User: The target is dUTP diphosphatase: MSGVLPVRRLDPAAVLPTRAHADDAGLDLYALETATIPPGEGSVLRTGVAVAVPAGHVGLVCDRSSMAKRGLKTAGGVVDAGYRGEVGVVVWNLSRQPHRVNQGERIAQMLVVPISTPAPADAQDLGATTRGASGFGSTGR

The starting nanobody, numbered sequentially along its chain, is: QLQLVESGGGLVQAGGSMRLSCAASRNIADLLLGWHRQAPGKQRELVAKIYYGVIVYADSVKGRFTISRDNTKNTVYLQMNSLKVEDTAVYYCAAFVFEEGESYWGQGTQVTVSS

Computed backbone of the complex, before any changes:
Amino acid sequence: MSGVLPVRRLDPAAVLPTRAHADDAGLDLYALETATIPPGEGSVLRTGVAVAVPAGHVGLVCDRSSMAKRGLKTAGGVVDAGYRGEVGVVVWNLSRQPHRVNQGERIAQMLVVPISTPAPADAQDLGATTRGASGFGSTGR
Amino acid sequence: QLQLVESGGGLVQAGGSMRLSCAASRNIADLLLGWHRQAPGKQRELVAKIYYGVIVYADSVKGRFTISRDNTKNTVYLQMNSLKVEDTAVYYCAAFVFEEGESYWGQGTQVTVSS
Repeated sequence: MSGVLPVRRLDPAAVLPTRAHADDAGLDLYALETATIPPGEGSVLRTGVAVAVPAGHVGLVCDRSSMAKRGLKTAGGVVDAGYRGEVGVVVWNLSRQPHRVNQGERIAQMLVVPISTPAPADAQDLGATTRGASGFGSTGR
Repeated sequence: QLQLVESGGGLVQAGGSMRLSCAASRNIADLLLGWHRQAPGKQRELVAKIYYGVIVYADSVKGRFTISRDNTKNTVYLQMNSLKVEDTAVYYCAAFVFEEGESYWGQGTQVTVSS
């Protein structure tokens, strides 16, 4: 456990992911290039970085609140532990205003989260619990 | 790796239309594909890009140019309508392969718009 996430810059203009505070959950991801996203449209934003997510973990690409408040929704993404390509961020502008994302702006965050990868198996019965089916949106609607 | 070959360029009168094609040497479904152009003495600039259902255009061409692709033919297209003299440039097909972190470029095709 090194406490270090290996990151490779694939472009000289790339900004390394950072945490604003050492104990923040997410690493900020930065835009490699400037883009303007018209209302109701999307864009694919390059980060210019690749990350080596540790075995037994996943990189979850999530919204930043500052982007979300502007109506810019990150489509999310899963970065597998074996993935060594560039991290891309798909963003949709759900607002009625055009929004400009500048090169070097923080566009998303990535969480590094422990996971399990159990093999799914076909089962005829899931067994009983005190919750049963009631917890699933007992309102599911 | 990946080879990209443009075709369809040439001379066209202002107000005219032209379609560029770019044949890729392998499957394009997961690639970030685009067209860029470089006018004499200018820097290369993005014209359009496409990634799955996401399409982006430069402001200067929006409403006049349309990028599209045919994954079964591994080909990306640029339909250029209402051409202006300012559209005169060498047009380059480009692909970015996220899995590799690598960009690939065609050799370019000349588009000349005459008044």

Model: All structures here are predicted, and the binding outcomes are computed from their interfaces rather than measured.

User: Round 1 is Y51I in the binder's CDR2, where Tyr51 rests against target Val44 and Val90. What happens?

Model: The substitution is predicted to impair binding, and no reliable pose emerges. Isoleucine probably cannot cover these valines as the broad ring does. Tyr51 stays.

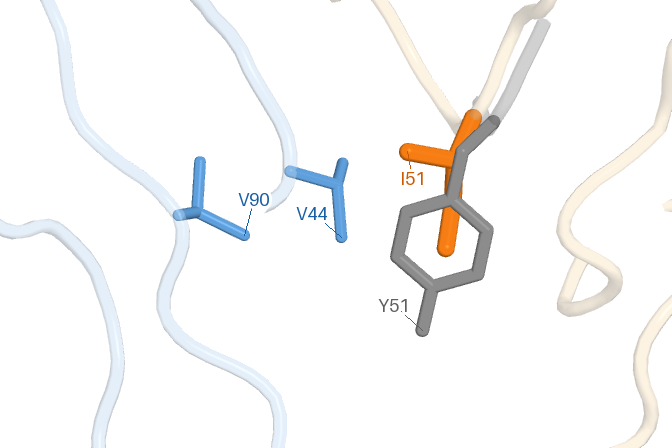
Y51I is shown with target Val44 and Val90, the old side chain gray, the new one orange and target residues blue. Here and below, any dashes link polar atoms that lie close in one sampled model; the text follows the consensus of the predictions, so the two can differ.

User: Round 2 is V56N, also in CDR2. Binder Val56 lies against target Ser43.

Model: This is computed to be favorable and is carried forward. Asn56 keeps the contact and adds a hydrogen bond to Ser43, suggesting that an amide suits this hydroxyl better. Binder Phe98 also gains contact with target Arg46.

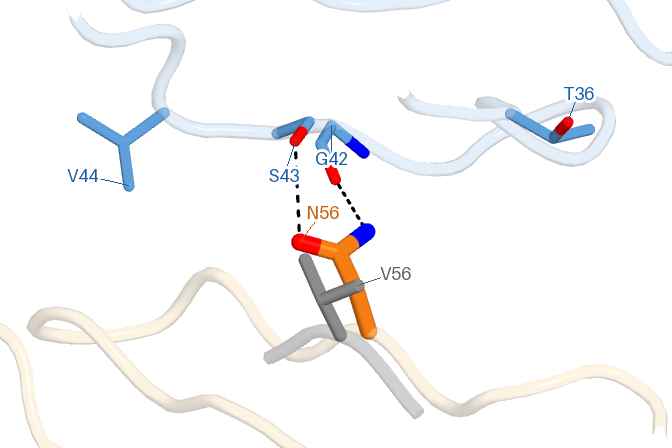
V56N is shown with target Thr36, Gly42, Ser43 and Val44.

User: What about F96W in round 3? Phe96, in CDR3, sits against target Arg46 and Glu86.

Model: It is computed to be unfavorable, so Phe96 stays. The complex cannot be modelled with confidence; the larger indole may crowd the charged pair.

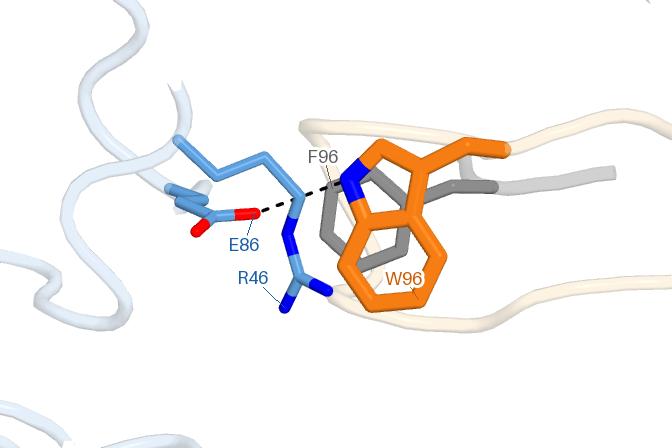
F96W is shown with target Arg46 and Glu86.

User: Round 4 replaces the same phenylalanine through F96H.

Model: Histidine is predicted to improve binding, making V56N/F96H the best design so far. His96 still lies against target Arg46 and now hydrogen-bonds to both it and Glu86, although binder Leu32 loses its Arg46 contact. A compact polar ring seems to suit these charged neighbors.

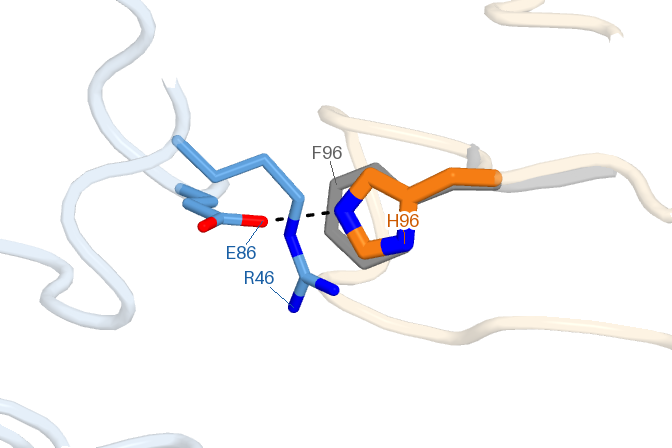
F96H is shown with target Arg46 and Glu86.

User: Round 5 combines N56S/H96R. Binder Asn56 now hydrogen-bonds to target Ser43 and the Gly42 backbone, and His96 to target Arg46 and Glu86.

Model: Together they are predicted to impair binding severely, and both are dropped. There is no dependable pose. Arginine may be repelled by Arg46, and serine may be too short, but their effects cannot be separated.

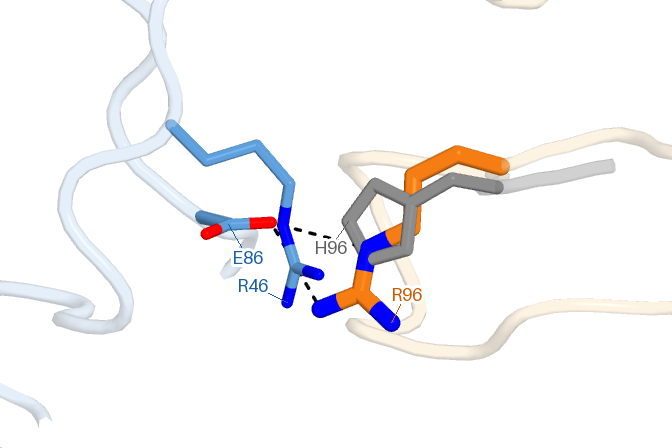
H96R is shown with target Arg46 and Glu86.

User: How does H96Y fare in round 6, beside the same charged pair?

Model: Tyrosine is computed to be unfavorable, so His96 remains. Tyr96 touches and hydrogen-bonds to both target residues. Elsewhere, binder Tyr51 regains contact with target Val90, while binder Lys49 loses its hydrogen bond to target Ser43. The larger ring may shift the fit, but the contacts do not clearly explain the result.

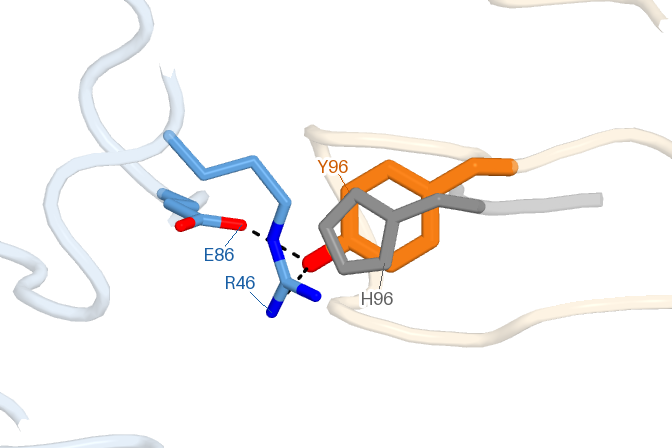
H96Y is shown with target Arg46 and Glu86.

User: Round 7 is H96K, again replacing the ring that links target Arg46 and Glu86.

Model: Lysine is predicted to impair binding greatly and is not kept. The binder's placement becomes uncertain. A positive charge could suit Glu86, but repulsion from Arg46 and loss of the ring may outweigh that.

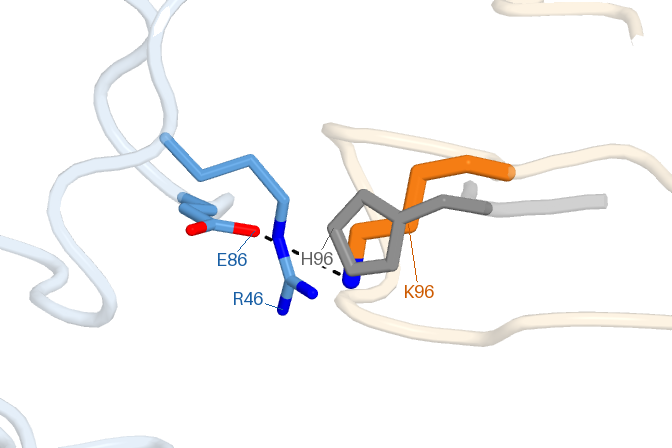
H96K is shown with target Arg46 and Glu86.

User: Round 8 is G53E in CDR2. Gly53 has no consistent contact with the target.

Model: Predicted binding is essentially unchanged, and Gly53 stays. Glutamate finds no lasting partner either, probably because this position lies outside the interface.

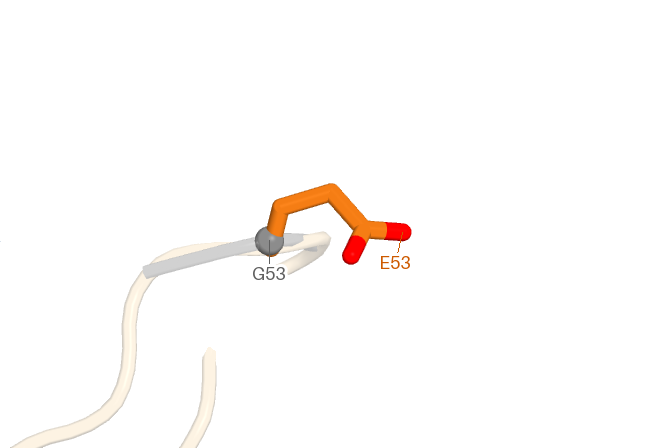
G53E is shown, with no target residue near enough to draw.

User: And V54N in round 9? Val54, in CDR2, touches target Gly42, Ser43 and Trp92.

Model: This is computed to be about neutral, so Val54 is retained. Asn54 keeps only the Gly42 contact. The contacts do not explain why losing the others costs so little.

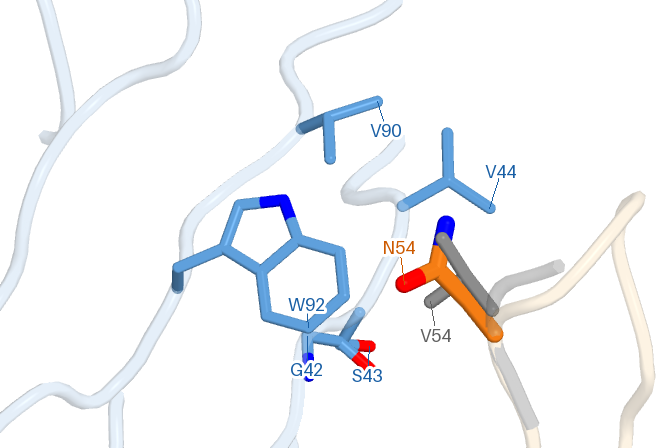
V54N is shown with target Gly42, Ser43, Val44, Val90 and Trp92.

User: Round 10 is F98K in CDR3. Phe98 nestles against target Val44, Arg46, Glu86 and Gly88, while its backbone hydrogen-bonds to target Tyr83 and the Glu86 backbone.

Model: The substitution is computed to be highly unfavorable, with no trustworthy pose, and Phe98 stays. Lysine can form the same backbone bonds in principle, so the likely problem is losing the flat nonpolar ring, perhaps compounded by a positive charge near Arg46.

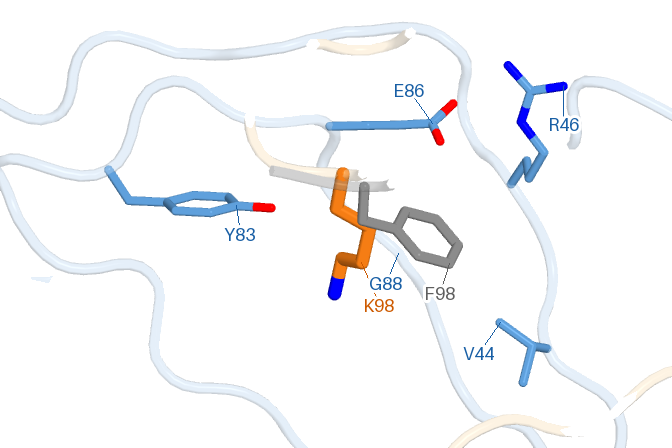
F98K is shown with target Val44, Arg46, Tyr83, Glu86 and Gly88.

User: Round 11, H96Q, puts an amide where histidine bonds to target Arg46 and Glu86.

Model: Glutamine is predicted to impair binding sharply and is set aside. Its contacts cannot be assigned reliably. Since it can also donate and accept hydrogen bonds, histidine's rigid shape probably matters alongside its polarity.

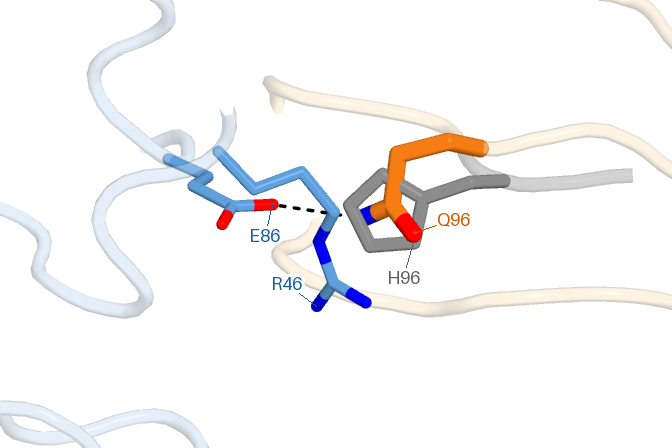
H96Q is shown with target Arg46 and Glu86.

User: What does F98L do in round 12? It replaces the ring lying across target Val44, Arg46, Glu86 and Gly88.

Model: It is computed to be strongly unfavorable, leaving the best design so far unchanged. No convincing complex results. Hydrophobicity alone seems insufficient, as branched leucine lacks phenylalanine's broad face.

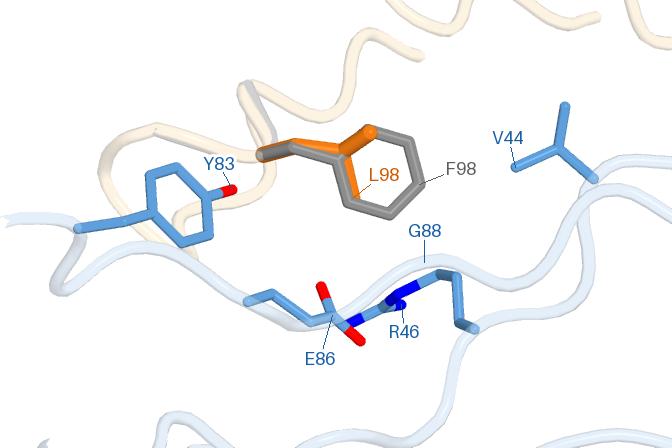
F98L is shown with target Val44, Arg46, Tyr83, Glu86 and Gly88.

User: Round 13 tries F98R on that same target patch.

Model: Arginine is predicted to impair binding severely, so Phe98 remains. The pose is unresolved. Although arginine has a flat end group, it is charged and flexible, probably a poor match for target Val44 and Arg46.

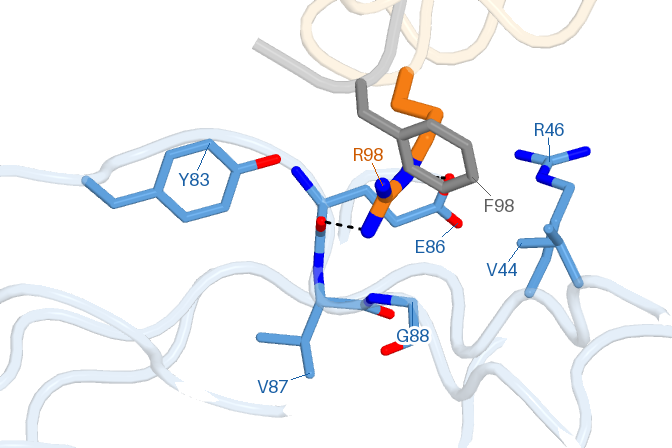
F98R is shown with target Val44, Arg46, Tyr83, Glu86, Val87 and Gly88.

User: Round 14 pairs K49W/H96E. Lys49, in CDR2, hydrogen-bonds to target Ser43 and the Val44 backbone; binder His96 links target Arg46 and Glu86.

Model: The pair is computed to be very unfavorable and is discarded, with no reliable placement. Tryptophan removes lysine's amino group and adds bulk, while glutamate may be repelled by Glu86. Either substitution, or both, could be responsible.

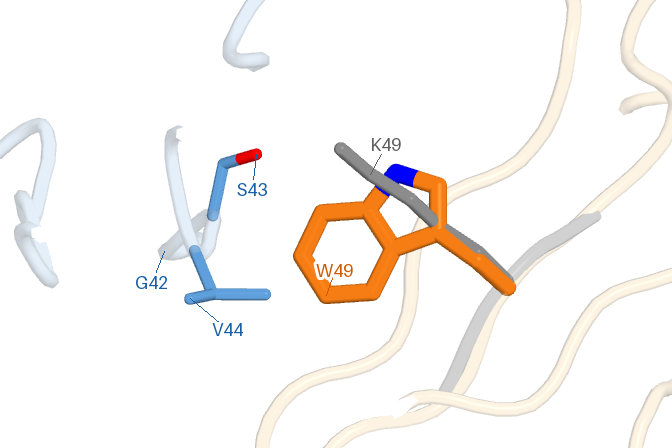
K49W, laid onto the earlier design's pose, is shown with target Gly42, Ser43 and Val44.

User: Round 15 is N56Y/F98L. Binder Asn56 bonds to target Gly42 and Ser43, and Phe98 covers the patch around target Val44 and Gly88.

Model: This combination is predicted to impair binding greatly, and neither substitution is kept. The model settles on no clear pose. F98L alone already carries a large penalty, so little can be inferred about Tyr56.

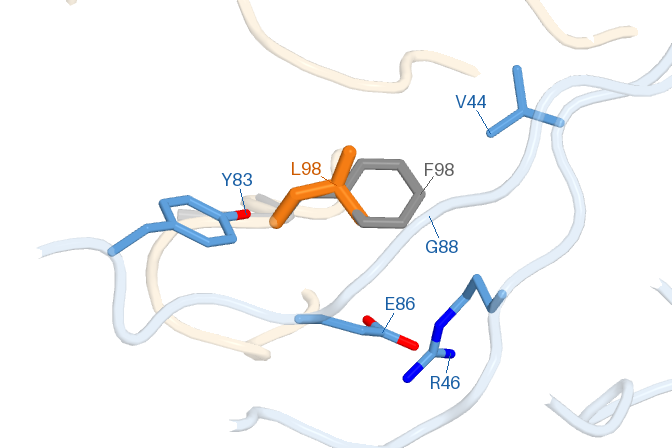
F98L is shown with target Val44, Arg46, Tyr83, Glu86 and Gly88.

User: How about L32I in round 16? Leu32, in CDR1, touches target Val44.

Model: Computed binding is about the same, and Leu32 stays. Isoleucine also reaches Val44, suggesting that this contact tolerates either branching pattern.

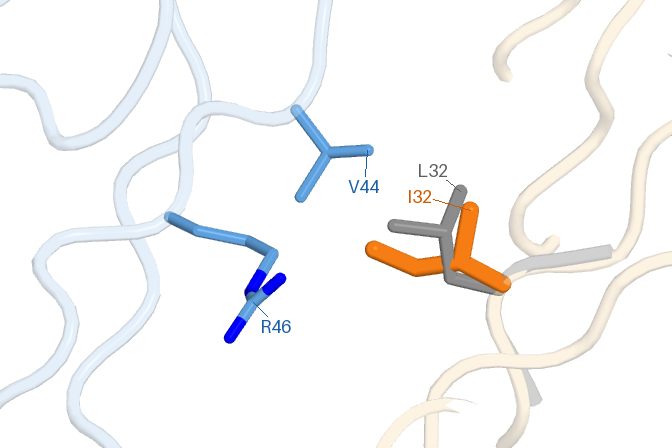
L32I is shown with target Val44 and Arg46.

User: Round 17 is F98N, placing an amide where the ring meets target Val44, Arg46, Glu86 and Gly88.

Model: Asparagine is computed to be highly unfavorable and is not adopted. It gives no dependable pose. Like the other replacements here, it lacks the aromatic surface that probably seats CDR3 on the target.

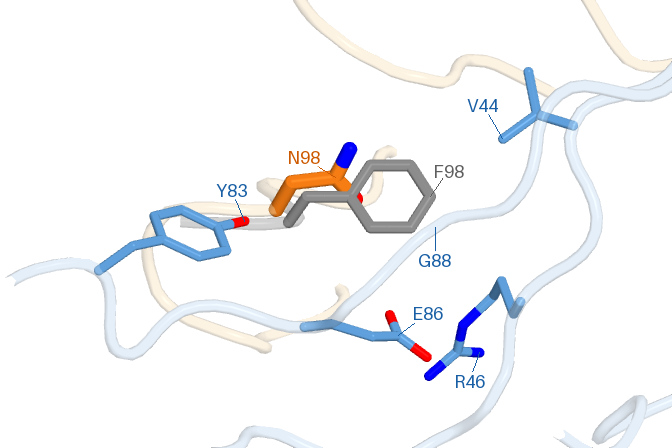
F98N is shown with target Val44, Arg46, Tyr83, Glu86 and Gly88.

User: Round 18 combines V54L/S103T. Binder Val54 touches target Gly42, Ser43 and Trp92, while Ser103, in CDR3, only grazes target Arg46.

Model: The pair is predicted to improve binding and joins the best design so far. Leu54 keeps valine's contacts and also reaches target Val44 and Val90. Thr103 still just brushes Arg46, and binder Leu32 regains its Arg46 contact. Leucine's longer nonpolar reach is a plausible explanation, but neither substitution is tested alone.

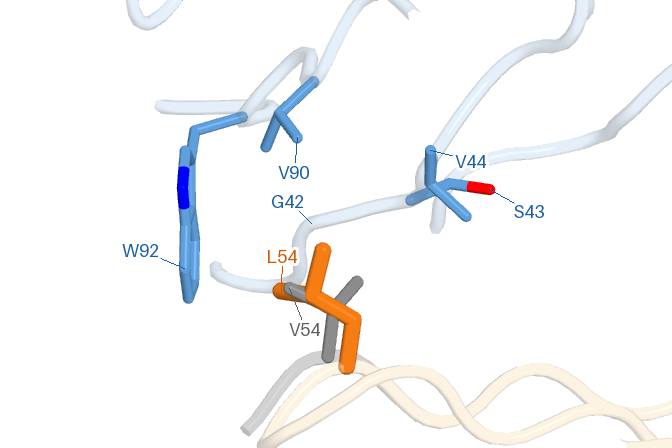
V54L is shown with target Gly42, Ser43, Val44, Val90 and Trp92.

User: Which design is best overall?

Model: It is V54L/V56N/F96H/S103T, predicted to bind far better than the start, with a moderately confident modelled interface. Its sequence is: QLQLVESGGGLVQAGGSMRLSCAASRNIADLLLGWHRQAPGKQRELVAKIYYGLINYADSVKGRFTISRDNTKNTVYLQMNSLKVEDTAVYYCAAHVFEEGETYWGQGTQVTVSS

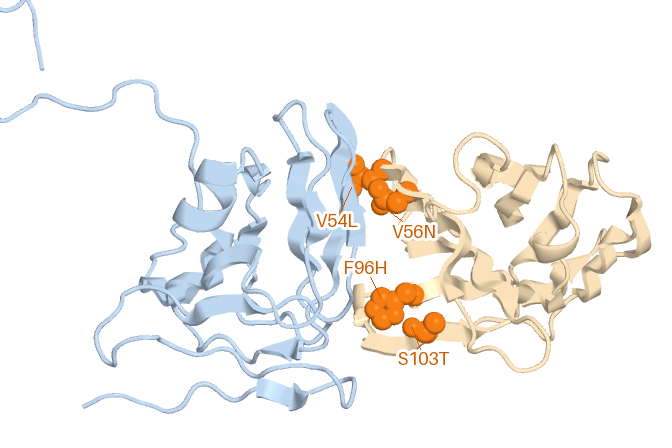
The final complex is shown with the target pale blue, the binder pale orange and side chains differing from the start as orange spheres.

User: What does this target want from a binder?

Model: The predictions favor two rings in CDR3. Phe98 covers target Val44, Arg46, Glu86 and Gly88, and its backbone bonds to the loop carrying Tyr83 and Glu86. His96 offers a compact polar ring to target Arg46 and Glu86.

Along the target strand from Gly42 to Val44, they favor hydrogen bonding from binder Asn56, accompanied by Lys49, which is never varied alone. Binder Tyr51 is preferred over isoleucine beside target Val44. Leu54, introduced together with Thr103, extends nonpolar contact across target Val44, Val90 and Trp92. Binder positions 32 and 53 tolerate the substitutions tried.

The predictions argue against aliphatic, amide or positively charged replacements for Phe98, and against larger rings or flexible chains such as lysine and glutamine at binder position 96.